Mutational analysis of a minibinder against a RelE/ParE family toxin

The target was a RelE/ParE family toxin of a type II toxin-antitoxin system from Flavobacterium.

Target sequence: MIYKIEWTFRAEISFFEEAQFILQKWNIYEVNKFESLVENELKRLSIHPMIGNFKVDNIYSLSISEQTTLFYKINKDLSLIELLLFWNNLRNPDDLIKLL

Starting binder sequence: MFRIQAILRDRFVEQLGKVKSEEEKEQAKILFEYLLKFAILLAEKIEDKEEKEEIAEDFLSFLERIKEVDNFPKVFSQSTIDEARKEAKKAAQ

Modelled complex:
């Protein structure tokens, strides 16, 4: 069974915040590497939705890289994964609760 | 290249059609600004002229798709889209 990936506004915004930071700070090559990593992990997730670490209320976390953690929700009835947030691990964890 | 960007532009058009609350409208505006800023930065950083023009044309096509969404005038002004078009064309020069 392959799950459909759905992006929330917050997931999209947080993804672009990280991608924009990398593009401004580094270069196009590093942005391509980041996007490829995300793409590969989302493909894995669609096939194996349970690879992340369970948190609460069907919310899971998955380390995309040392710096980035993806939070997502599983709806087994709809075969749906809802992306909630691309989190920068260096940010204040108090902010994380507010964004989820 | 940048397949996630194309996917998210397609999703934005769909999401815009479903926006109802004031919170959702604000999130859509914020996301649009990121889509625009990233497209501009990408076009500016790409050295190959043909590839640079492709990035800009993809974004310009995206802007036309936004204007055709029934919900468009409830979220965006025409001037916002006109300014985005000017910036994208400039970045490709």
């Amino acid at each position: 069974m392959i799950y459909k990936i759905e992006w929330t506004f917050r997931a999209e915004i947080s993804f672009f915040e990280e991608a924009q930071f990398i593009l401004q700070k580094w270069n196009i090559y590093e942005v391509n590497k980041f996007e490829s990593l995300v793409e590969n992990e989302l493909k894995r997730l669609s096939i194996h939705p349970m690879i992340g670490n369970f948190k609460v209320d069907n919310i899971y976390s998955l380390s995309i890289s040392e710096q980035t953690t993806l939070f997502y929700k599983i709806n087994k009835d709809l075969s749906l994964i809802e992306l909630l947030l691309f989190w920068n691990n260096l940010r204040n964890p108090d902010d994380l609760i507010k964004l989820l | 290249m940048f397949r996630i960007q194309a996917i998210l532009r397609d999703r934005f058009v769909e999401q815009l059609g479903k926006v109802k609350s004031e919170e959702e409208k604000e999130q859509a505006k914020i996301l649009f600004e990121y889509l625009l800023k990233f497209a501009i930065l990408l076009a500016e950083k790409i050295e190959d002229k043909e590839e640079k023009e492709e990035i800009a044309e993809d974004f310009l096509s995206f802007l036309e798709r936004i204007k055709e969404v029934d919900n468009f005038p409830k979220v965006f002004s025409q001037s916002t889209i006109d300014e985005a078009r000017k910036e994208a064309k400039k970045a490709a020069q």

All structures and binding effects described here were computed, and would have to be confirmed by experiment.

In round 1, I4Y in the binder's first helix lowered predicted affinity. Ile4 had packed against target Trp7, Phe15, Glu35, Val38 and Glu39, whereas tyrosine kept only Phe15 and Glu35. Binder Leu8 also lost target Trp7 and Glu12, suggesting that the ring fitted poorly and disturbed nearby packing.

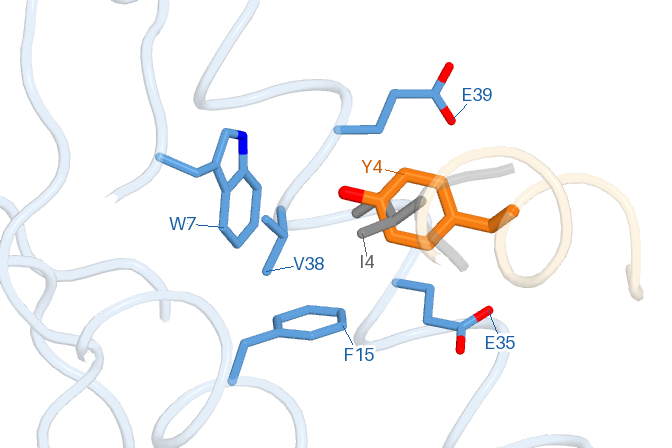
I4Y with target Trp7, Phe15, Glu35, Val38 and Glu39 (old side chain gray, new orange, target blue). In every panel, a dashed line is a polar contact in that particular model; the text goes by what most predictions agree on, which may be fewer bonds.

Round 2 placed Y34I in the second helix and left predicted affinity about level. Isoleucine still lay against target Ile13, Phe16 and Glu17, which apparently sufficed without tyrosine's Gln20 contact and hydrogen bond to Glu17. Tyr34 was retained.

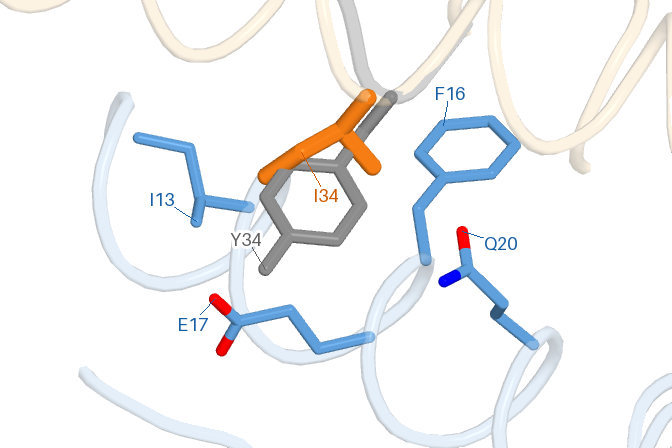
Y34I with target Ile13, Phe16, Glu17 and Gln20.

The loop mutation I46V, in round 3, performed comparably in silico and was not adopted. Both side chains touched target Ile28, so isoleucine's extra carbon seemed dispensable.

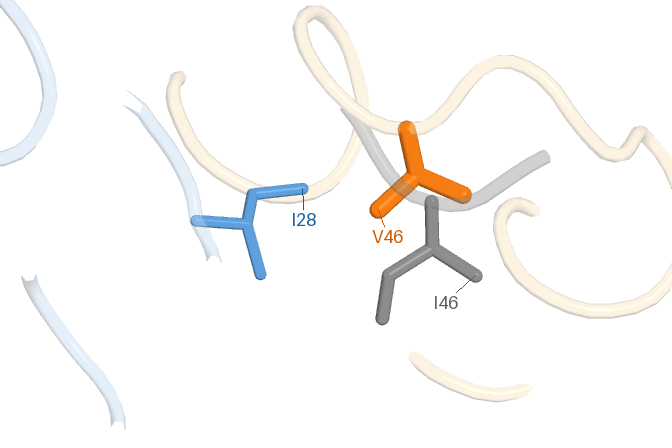
I46V beside target Ile28.

With Q15R in the first helix, predicted affinity rose in round 4. Glutamine had packed against target Phe9 and hydrogen-bonded to Glu12; arginine instead formed a salt bridge with Glu12. Binder Arg3 and Ile4 also gained backbone hydrogen bonds to target Glu35. The charge pair and these bonds plausibly outweighed some lost packing on target Phe9 and Ile13. This variant became the working design.

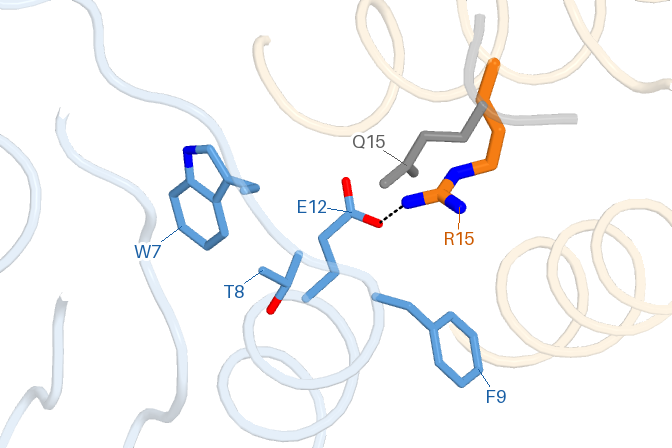
Q15R with target Trp7, Thr8, Phe9 and Glu12.

Round 5 tested R11Y, one helical turn away, which roughly tied with the working design by the score. Tyrosine gave up salt bridges to target Glu6 and Glu12, but packed against Glu12 and preserved both the Trp7 packing and the hydrogen bond to its backbone. Those bridges therefore appeared replaceable, though the mutation was not kept.

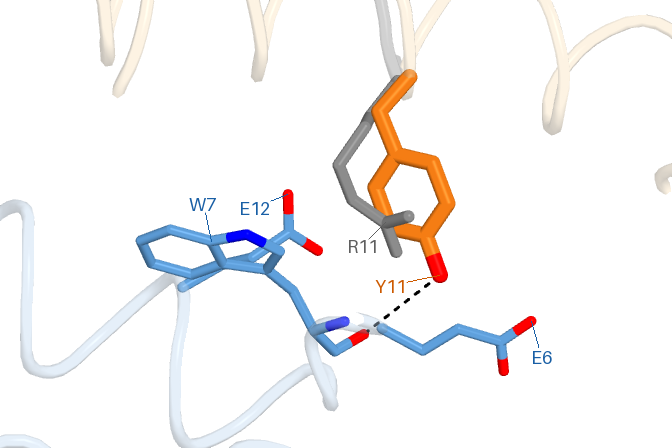
R11Y with target Glu6, Trp7 and Glu12.

In round 6, Q5H in the first helix made little difference to predicted affinity and was set aside. Histidine maintained the hydrogen bond to target Glu35 and added packing on Phe15, Phe16 and Glu35. Losses elsewhere, including binder Phe38's contacts with target Ala19 and Gln20, may have offset this.

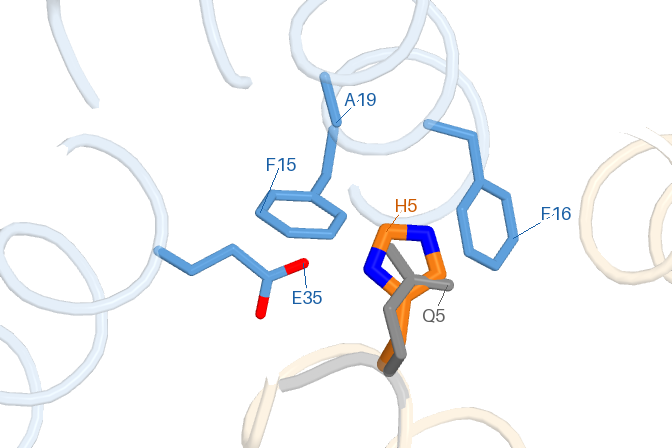
Q5H with target Phe15, Phe16, Ala19 and Glu35.

Round 7 introduced R3Y at the start of the first helix, and the variant was expected to bind about as well as the working design. The salt bridge to target Glu39 disappeared, while the Glu39 packing and the backbone hydrogen bond to Glu35, neither requiring a charge, survived. Arg3 stayed.

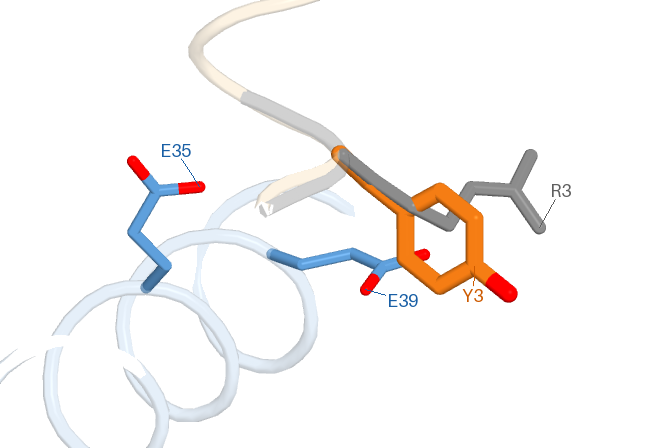
R3Y with target Glu35 and Glu39.

R11N, in round 8, outperformed the working design in silico and was carried forward with Q15R. The short, neutral asparagine hydrogen-bonded to target Glu12, abandoning arginine's salt bridges and its contacts with target Trp7, while binder Phe38 gained packing on target Phe16. The contacts did not readily explain the gain. One possibility was that a compact neighbor suited binder Arg15 better than arginine or tyrosine, since both positions addressed target Glu12.

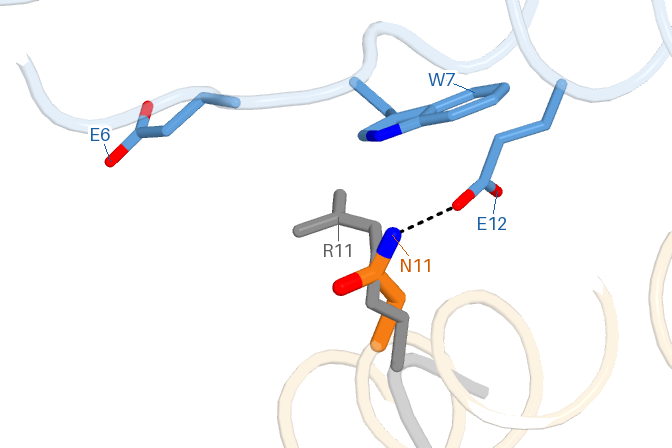
R11N with target Glu6, Trp7 and Glu12.

Round 9 brought Y34K, and predicted affinity fell. Lysine still packed against target Ile13, Phe16 and Glu17, and replaced the Glu17 hydrogen bond with a salt bridge. A flexible, charged chain may have covered this partly hydrophobic patch less well than a ring. Farther away, binder Phe2 lost target Ile28 and Val31.

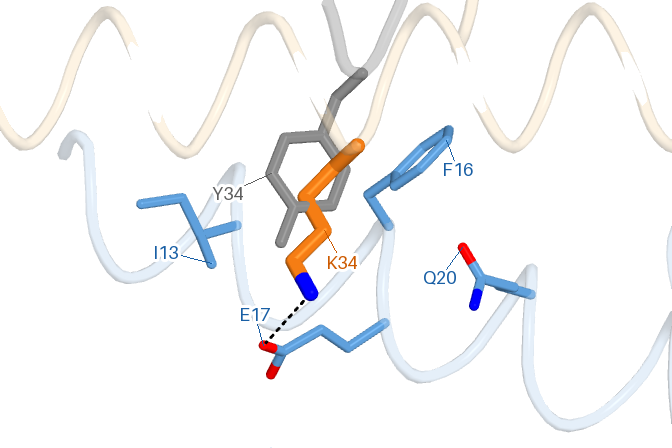
Y34K with target Ile13, Phe16, Glu17 and Gln20.

The I4L variant of round 10 was expected to be a weaker binder. Leucine retained target Phe15, Glu35, Val38 and Glu39 but no longer reached Trp7, and the backbone hydrogen bonds from binder positions 3 and 4 to Glu35 vanished. Because leucine and isoleucine are the same size, the position of the branch probably mattered.

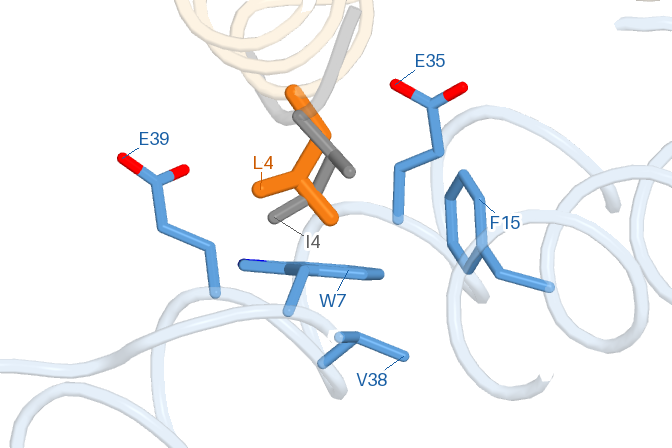
I4L with target Trp7, Phe15, Glu35, Val38 and Glu39.

In round 11, Q5Y was about even by the score and was not adopted. Tyrosine traded glutamine's side-chain contacts with target Glu35 for packing on Phe16 and a backbone hydrogen bond to Glu35, seemingly a balanced exchange.

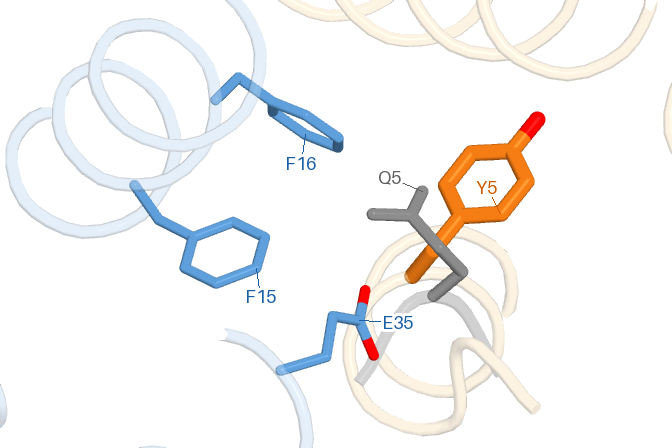
Q5Y with target Phe15, Phe16 and Glu35.

Round 12 tested K37N in the second helix, with essentially unchanged predicted affinity. Lysine had only grazed target Gln20 and asparagine made no lasting contact, consistent with a peripheral position. The working design kept Lys37.

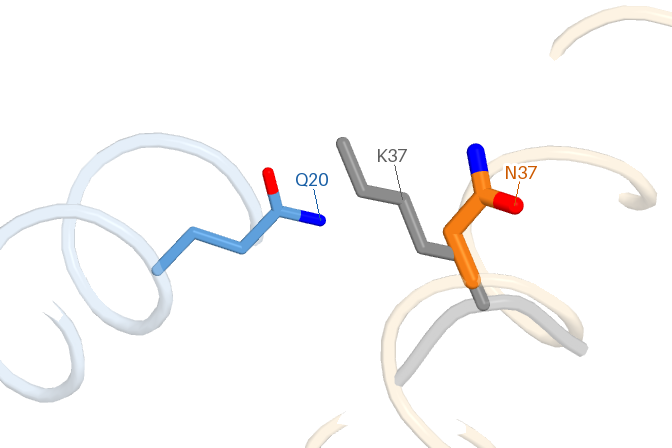
K37N near target Gln20.

Q5T, in round 13, roughly matched the working design in silico and did not replace it. Threonine lost glutamine's packing on target Glu35 but hydrogen-bonded to it through both side chain and backbone, so a small polar residue appeared adequate.

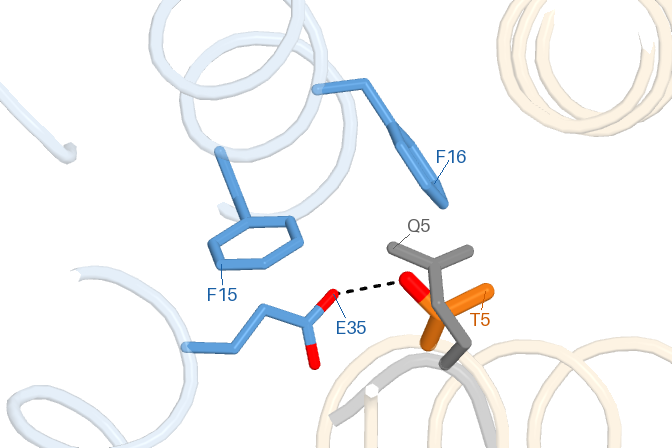
Q5T with target Phe15, Phe16 and Glu35.

With R3T in round 14, predicted affinity held about steady, and Arg3 remained. Like tyrosine, threonine preserved the backbone hydrogen bond to target Glu35 and the packing on Glu39, again implying that the salt bridge contributed little.

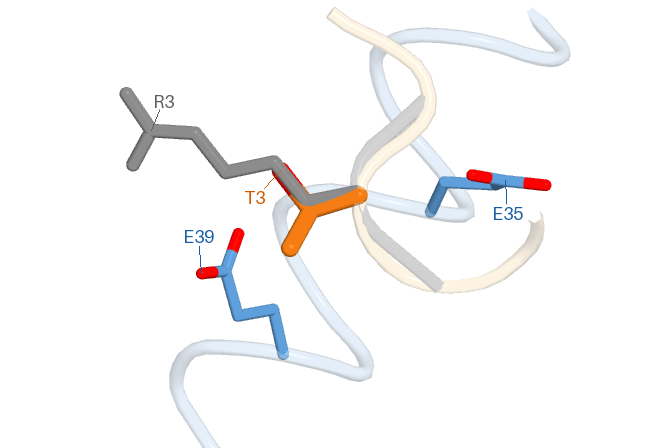
R3T with target Glu35 and Glu39.

Round 15 introduced I4W, which was far inferior by the score. Tryptophan touched all of isoleucine's partners, reached target Leu42 and hydrogen-bonded to the backbone of target Glu35. However, binder Arg3 lost its backbone bond to Glu35, binder Phe38 lost target Phe16, and binder Leu42 lost target Ile28. The bulky indole may have been accommodated only by shifting both binder helices on the target.

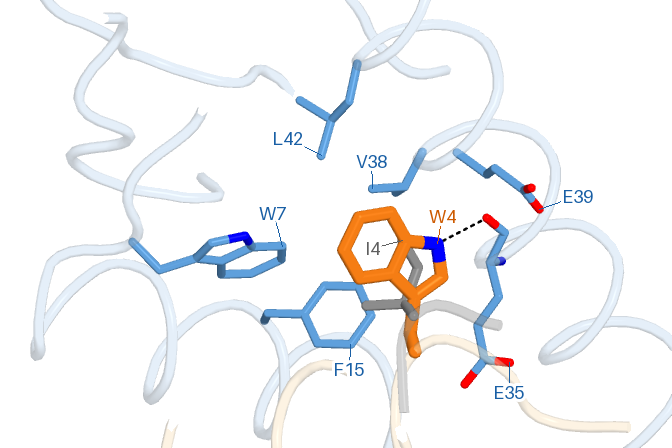
I4W with target Trp7, Phe15, Glu35, Val38, Glu39 and Leu42.

Round 16 repeated Y34I, now alongside R11N+Q15R, and it underperformed in silico. Isoleucine kept target Ile13 and Phe16 but, unlike in round 2, lost Glu17 entirely. Binder Arg3 also lost its backbone bond to target Glu35. Tolerance of this mutation thus seemed to depend on the rest of the binder.

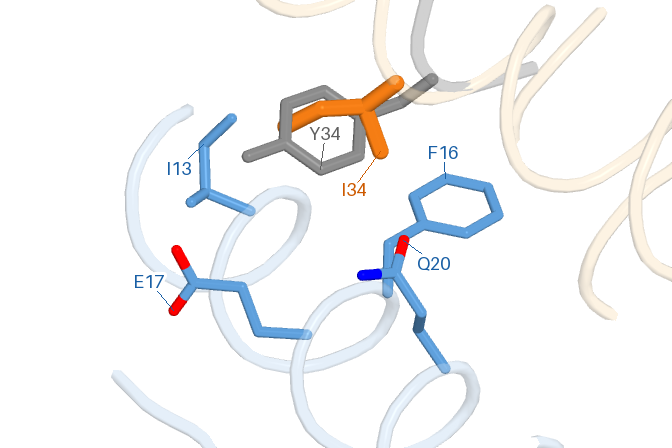
Y34I with target Ile13, Phe16, Glu17 and Gln20.

The best design overall was that of round 8, carrying R11N+Q15R. It was expected to be a much stronger binder than the starting design, and its interface was modelled with confidence.

Final binder sequence: MFRIQAILRDNFVERLGKVKSEEEKEQAKILFEYLLKFAILLAEKIEDKEEKEEIAEDFLSFLERIKEVDNFPKVFSQSTIDEARKEAKKAAQ

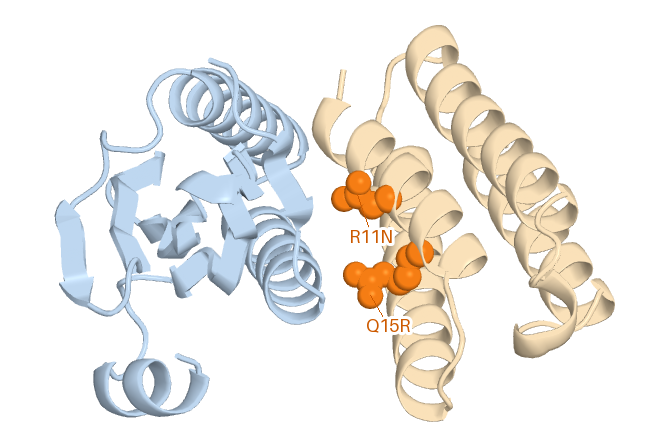
The final complex, with the target pale blue, the binder pale orange and the side chains changed by R11N+Q15R as orange spheres.

Overall, the predictions favored a closely fitted hydrophobic face bordered by polar partners for the target's glutamates. Binder Ile4 and Leu8 covered target Trp7 and Phe15, while binder Leu31, Tyr34, Leu35 and Phe38 lined the target helix from Phe9 to Gln20, and binder Phe2 and Leu42 met target Ile28. Of these binder positions, only 4 and 34 were varied. Position 4 did best with β-branched isoleucine, and position 34 with tyrosine, which combined ring packing with a hydrogen bond to target Glu17. The predicted gains came opposite target Glu12, from a positively charged arginine at position 15 and a small, neutral asparagine at position 11.

Binder positions 3, 5, 37 and 46 tolerated the replacements tried without benefiting. The predictions argued against leucine or aromatic residues at position 4, especially tryptophan, and against lysine or isoleucine at position 34 once R11N+Q15R was present. Extra contacts or salt bridges alone were no reliable guide to higher predicted affinity.